Interviewer: How does a binder cover a hydrophobic patch of leucines and phenylalanines while accommodating the charged side chains around it? That is the problem posed by this site on an HTH iclR-type domain-containing protein from Deinococcus.

The target sequence is: MRGECSVSQAAAELGLGLTATYKLTQRFVRLGLVQEVRRERRAGRDLRFYRAPAAFFVPFSVRPLEQMGEDNRRAELQRFEVNLGRAMRASLDEAWGTLTCFTPSGETYYEIVSLRGEVFIPAAEGAPLILSGWNNVALTQQEARELQRDLMALILPYLNREPVGEIYQIGVFMAPDNSPGNA

The starting 72-residue minibinder is: STRVFRFEFPDKELNEDIVIYIIEEEDEDGEVTVSVEIEVIDEDGNVVEEYEAGPFSDATNPLKQVFLALIQ

The two are predicted to dock like this:
């Protein structure tokens, strides 16, 4: 199948009436979501065939990027939390845990420590091969542009080579922070 | 689990809005189906056309391919 069909085939497969499917198909053509790609001559009217284009454009006015990102990035971050936990459990024995601490004002914070007095230090020798952190930094526009390029340059060689070794989930995120209090 | 996606395309030639709702459902076995609701709204705010299709899980024709591609 080449992924093309007539209106009558689409109507049958979608469970819609022929006239309704014709109207919908013409609307999708105007929106750039499908295109007429060929005709077959018959007695009477030609039979027209349609196909989804190789790509189509969905403006942010139609669907805002933050809605799309929330659905997709949330799923990836949830998968990351599972991967992170698995890596930590594989490397840290049962002597490790969290030390919950209180400031004099009653706020809580915690550290990951062991009963042997060790403190979890990311990227230390022997640590699980994970990185997980969020930071706010103040940058000029030029510095932000350079950092953006440097982060991409660090990852790109691994994306462009033949796979070797084990699979790691890697995400890189950078955006201006316009939250209240930092704007 | 259920996800609902909403797209509002302006059709400026006819001065209408085409609102597409795509409902993605995943059952406990991990099987995913998609249902679609479409409303066409004229310049006065009246719904003049409505369409419903699905559920489906295949991409056997261009219209199904479009709906699946929109929610990627």
């Amino acid at each position: 199948m080449r992924g093309e069909c007539s209106v009558s085939q689409a109507a049958a497969e979608l469970g819609l009436g022929l006239t309704a499917t014709y109207k919908l198909t013409q609307r999708f053509v105007r929106l750039g979501l499908v295109q007429e790609v060929r005709r077959e001559r018959r007695a009477g009217r030609d039979l027209r065939f349609y196909r989804a284009p190789a790509a189509f454009f969905v403006p942010f006015s139609v669907r805002p990027l933050e809605q799309m990102g929330e659905d997709n990035r949330r799923a990836e971050l949830q998968r990351f939390e599972v991967n992170l936990g698995r890596a930590m459990r594989a490397s840290l024995d049962e002597a490790w845990g969290t030390l919950t601490c209180f400031t004099p004002s009653g706020e809580t914070y915690y550290e990951i420590v062991s009963l042997r007095g060790e403190v979890f230090i990311p990227a230390a020798e022997g640590a699980p091969l994970i990185l997980s952190g969020w930071n706010n930094v103040a940058l000029t526009q030029q510095e932000a542009r350079e950092l953006q390029r440097d982060l991409m340059a660090l990852i790109l060689p691994y994306l462009n080579r033949e796979p070797v070794g084990e699979i790691y989930q890697i995400g890189v995120f950078m955006a201006p922070d316009n939250s209240p209090g930092n704007a | 689990s259920t996800r609902v996606f909403r797209f509002e395309f302006p059709d400026k030639e006819l001065n209408e809005d085409i609102v597409i709702y795509i409902i993605e459902e995943e059952d406990e076995d991990g099987e995913v189906t998609v249902s679609v609701e479409i409303e066409v709204i004229d310049e006065d705010g009246n719904v003049v056309e409505e369409y419903e299709a699905g559920p489906f899980s295949d991409a056997t024709n261009p219209l199904k391919q479009v709906f699946l591609a929109l929610i990627q």

Designer: It sets four strands and a helix against the site. All structures and outcomes here are computed from predicted interfaces, not measured.

Interviewer: Take mutated positions as the binder's and their partners as the target's. What do T60H and P62L do?

Designer: Loop residue T60 hydrogen-bonds to target E13, while P62, in the helix, rests against E4, C5, Y50 and R51. The pair is predicted to be harmless, and the parent sequence stays. H60 nearly loses E13, and L62 trades E4 for V34 and A52, so gains may offset losses.

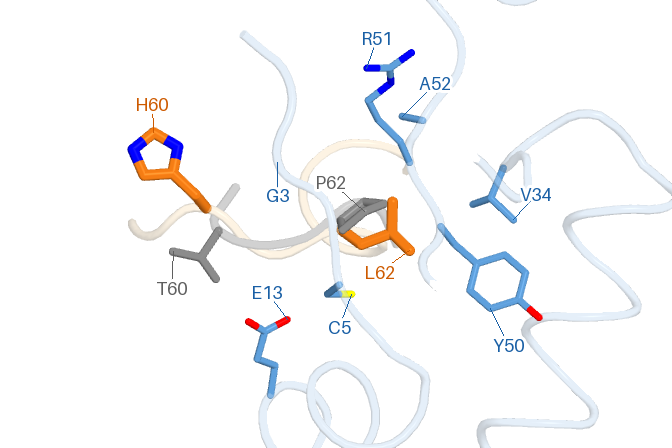
T60H and P62L near target C5, E13, Y50 and R51, with old side chains gray, new ones orange and target residues blue. Throughout, dashed lines are the polar contacts of just the one model drawn; a bond that most other predictions lack is treated as absent in the text.

Interviewer: What about F9W?

Designer: F9, on the first strand, touches target L31, L33 and V62. This variant is predicted to bind better and becomes the parent sequence. Tryptophan keeps those partners and adds V58 and P59, so its larger ring probably covers more nonpolar surface.

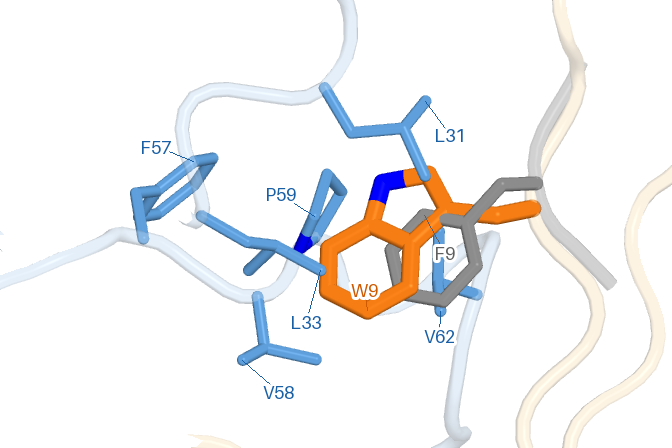
F9W with target L31, L33, V58, P59 and V62.

Interviewer: And V40A, on the third strand?

Designer: V40 leans on target R27. Predicted binding is about the same, and valine stays. Alanine hardly reaches R27, suggesting that this contact contributes little.

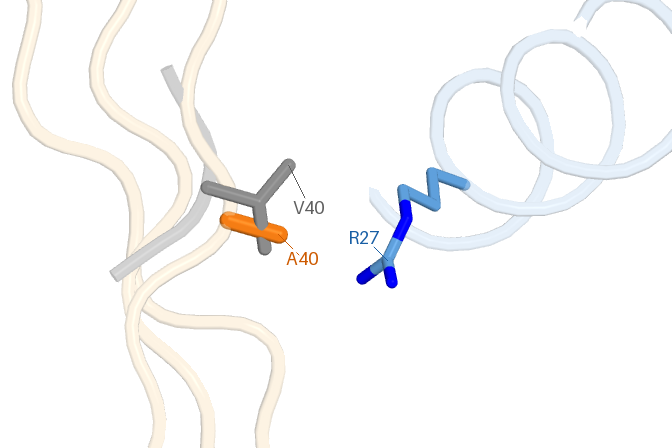
V40A beside target R27.

Interviewer: How do F5A and E49R fare?

Designer: First-strand F5 lies against target R63 and D71, and fourth-strand E49 forms salt bridges with K23 and R27. The variant is predicted to bind far worse, with no reliable placement on the target. Losing the ring or pointing arginine at positive charges could each be responsible.

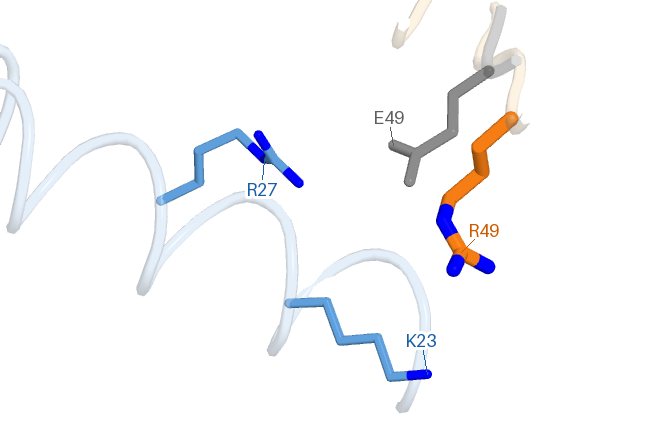
E49R with target K23 and R27.

Interviewer: What happens with F7W and N61F?

Designer: F7, on the first strand, touches target V62 and R63. Loop residue N61 touches C5 and hydrogen-bonds to target E13. Together the mutations are predicted to be harmful. W7 keeps the same partners, while F61 spreads over target C5, A10, E13 and L14 without that bond. The added packing may not repay a lost polar partner, though W7 could also be at fault.

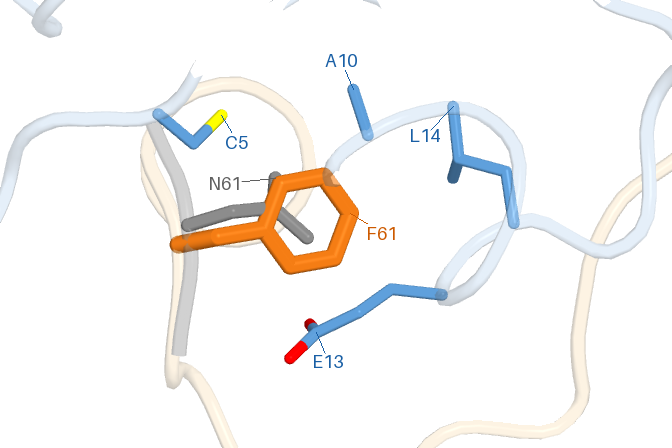
N61F among target C5, A10, E13 and L14.

Interviewer: And V66W, in the helix?

Designer: V66 nestles against target F28, L33 and F56. With tryptophan there, the design is predicted to bind far worse. No trustworthy complex emerges, plausibly because the ring is too big for the space.

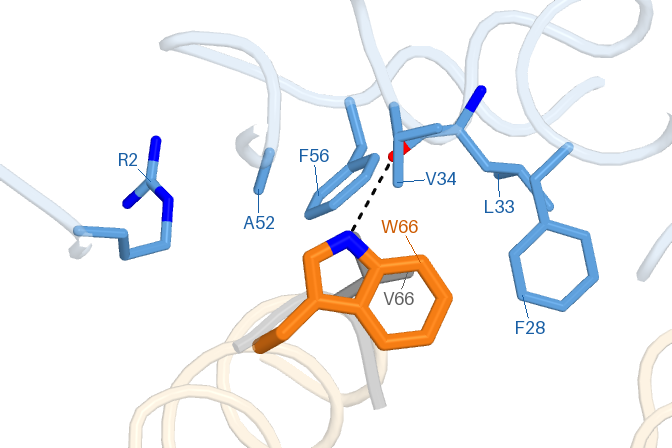
V66W with target F28, L33 and F56.

Interviewer: What of R6Y with E52I?

Designer: R6, on the first strand, only grazes target V62, R63 and Q67, as fourth-strand E52 does L16. These mutations are predicted to be harmless but are not kept. Both replacements remain at the fringe, which probably explains the indifference.

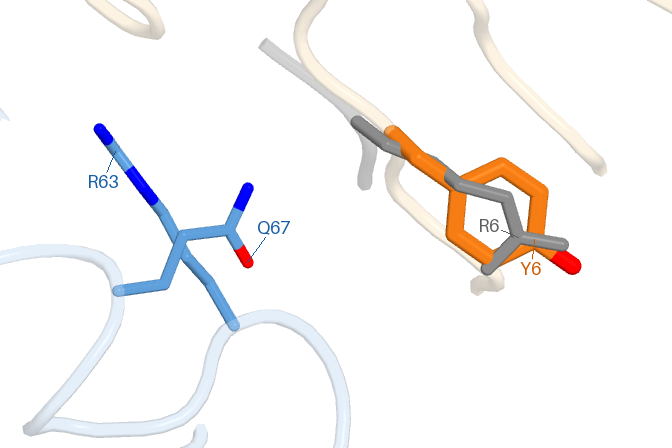
R6Y near target R63 and Q67.

Interviewer: How about D11E and L70M?

Designer: First-strand D11 forms salt bridges with target R27 and R30, and helix residue L70 touches target F56. Predicted binding is essentially unchanged, so the parent sequence stands. E11 pairs with R30 alone and M70 retains the contact. Preserving an acid and a hydrophobic side chain seems sufficient.

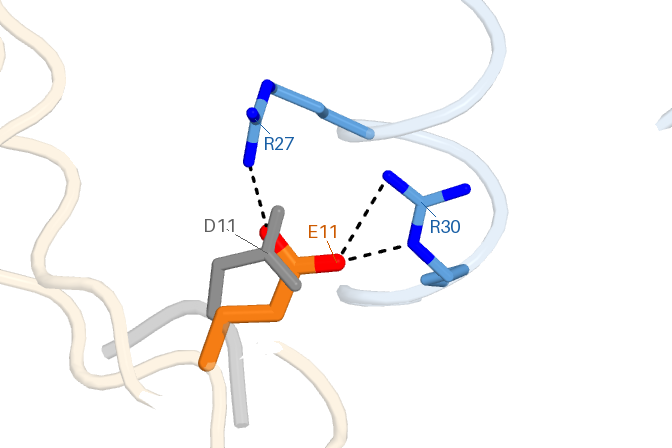
D11E with target R27 and R30.

Interviewer: What do P62Q and A69I do in the helix?

Designer: P62 sits against target C5, Y50 and R51, and A69 against target F56. This variant is predicted to bind worse. Q62 hydrogen-bonds to the backbone of G3 and A52, and I69 keeps its partner, but binder N61 loses its bond to target E13 and binder W9 loses P59. The new bonds may come at the price of a shifted fit.

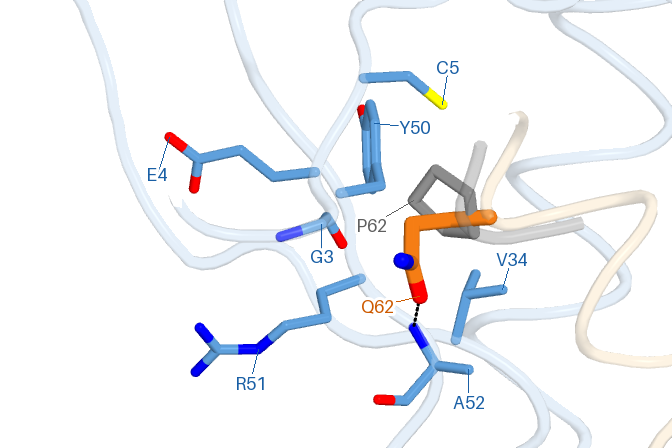
P62Q near target G3, E4, R51 and A52.

Interviewer: And V66N with L70N?

Designer: Both helix residues touch target F56, with V66 also meeting F28 and L33. The pair is predicted to be very harmful, leaving no credible bound arrangement. Polar amides probably shed water here without finding hydrogen bonds to compensate.

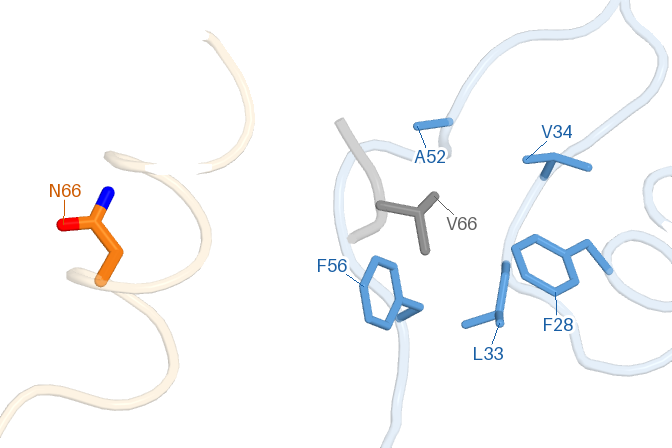
V66N laid onto the parent's pose, with target F28, L33 and F56.

Interviewer: What about F5W and L70A?

Designer: F5 contacts target R63 and D71, while L70 covers target F56. The variant is predicted to bind far worse, and its position is too uncertain to read contacts. Tryptophan may crowd its site, alanine may leave a gap, or both.

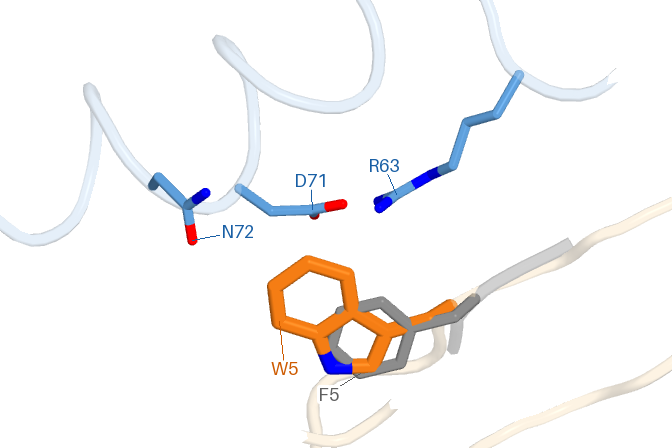
F5W beside target R63, D71 and N72.

Interviewer: How does L63M with L70V compare?

Designer: In the helix, L63 touches target L14 and F28, and L70 target F56. The combination is predicted to be harmful. M63 adds L24 and T25, and V70 keeps its partner while gaining a backbone hydrogen bond to R63. However, the binder loop loses the bond from T60 to target E13 and the contact from N61 to C5. These exchanges do not clearly explain the result.

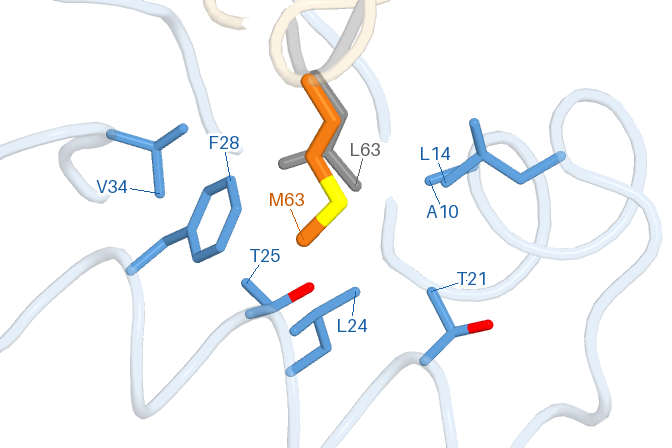
L63M among target L14, L24, T25 and F28.

Interviewer: And W9F with K64L?

Designer: W9 spans target L31, L33, V58, P59 and V62, while helix residue K64 touches target E13 and L14. This variant is predicted to bind worse. F9 gives up V58 and P59, and L64 gives up target E13. The earlier single mutation at position 9 implicates the smaller ring, although K64L may contribute.

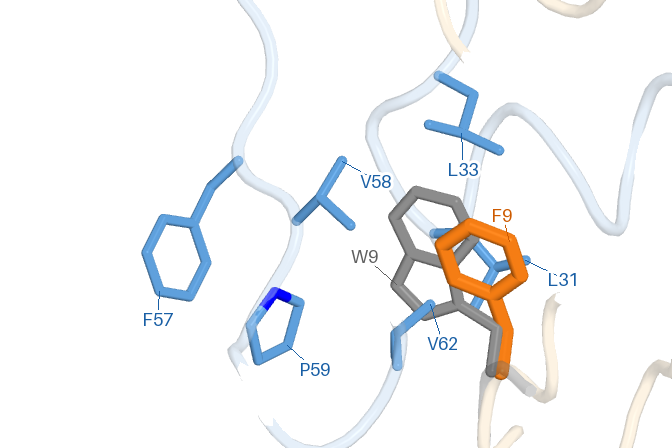
W9F with target L31, L33, V58, P59 and V62.

Interviewer: What comes of I18L and L63F?

Designer: I18, on the second strand, touches target R27 and L31, and L63 meets target L14 and F28. The pair is predicted to be helpful, and both enter the parent sequence. L18 turns to F28, while F63 keeps its partners and adds C5, A10, T25 and V34. A rigid ring may fill this hollow better than leucine or flexible methionine, but neither mutation is assessed alone.

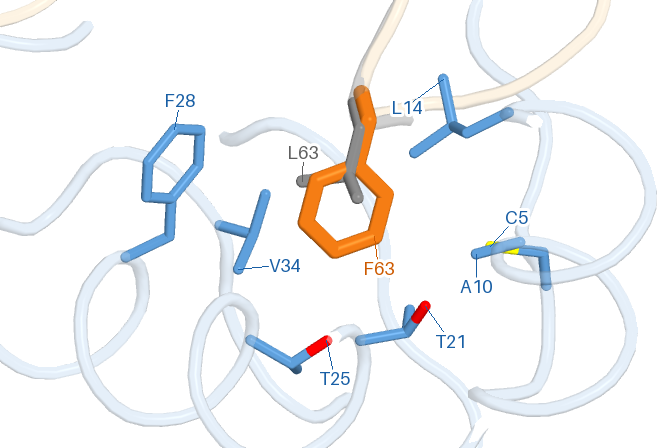
L63F among target C5, A10, L14, T25, F28 and V34.

Interviewer: What about D11N and A69V?

Designer: D11 pairs with target R27 and R30, and A69 touches target F56. The result is predicted to bind far worse. Neutral N11 loses both salt bridges. V69 still meets target F56, but binder L70 no longer does, and binder E49 loses K23. Lost charge is a plausible cause, since glutamate is tolerated at 11. So is crowding, since both variants that enlarge A69 fall behind.

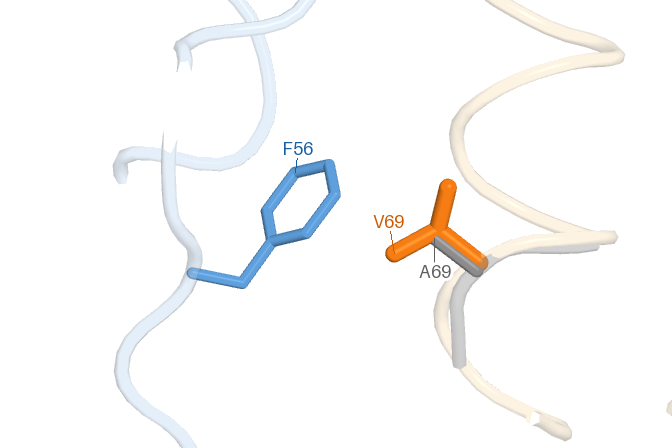
A69V beside target F56.

Interviewer: And Y51I with A53I, on the fourth strand?

Designer: Y51 lies on target A20 and L24, and A53 on target L14. This variant is predicted to bind better, so both mutations are kept. I51 switches to L16, I53 touches target L14 and L16, and binder F63 gains L24. The branched side chains may together fit these leucines more closely, outweighing the loss of binder D11's salt bridge to R27.

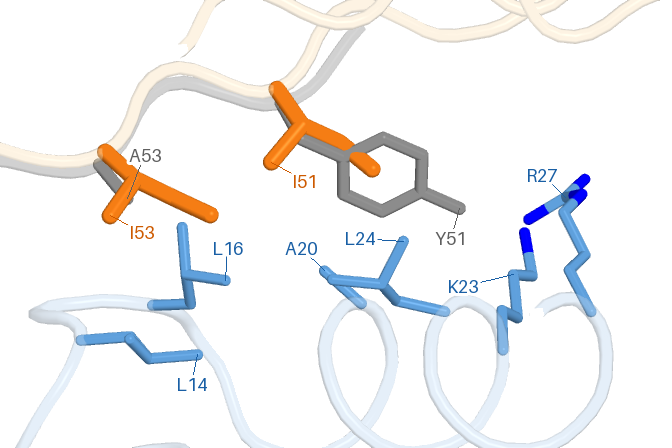
Y51I and A53I with target L14, L16, A20 and L24.

Interviewer: Which design ranks highest overall?

Designer: That one, carrying F9W, I18L, Y51I, A53I and L63F. It is predicted to bind far better than the start, with moderate confidence in the modelled interface.

Its sequence is: STRVFRFEWPDKELNEDLVIYIIEEEDEDGEVTVSVEIEVIDEDGNVVEEIEIGPFSDATNPFKQVFLALIQ

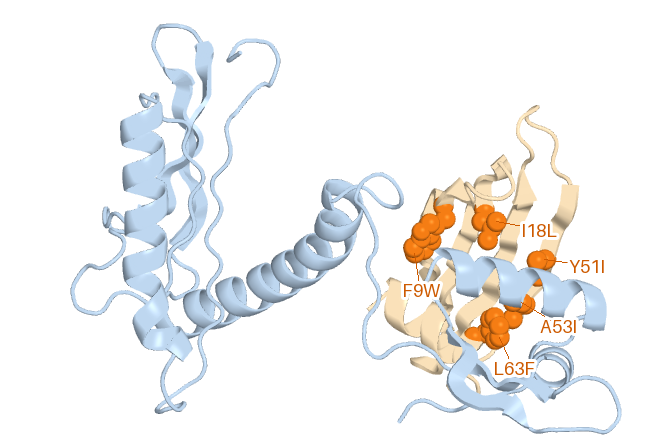
The final complex, with the target pale blue, the binder pale orange and side chains that differ from the start as orange spheres.

Interviewer: So what does this target want from a binder?

Designer: The predictions favor hydrophobic side chains sized to each spot. The clearest case is tryptophan at binder position 9, over target L31, L33 and V58. Support for F63 with L18, and for isoleucines at 51 and 53, comes only in pairs. Around target F56, they favor the binder's compact V66 and A69, with leucine or methionine at 70. At the rim, they favor keeping binder F5, a hydrogen bond from N61 to target E13, and acids at 11 and 49 facing target R30 and R27. They argue against bulk at 66 and, less certainly because the mutations come paired, against polar residues at 66 and 70, resizing F5, enlarging A69 or removing either negative charge.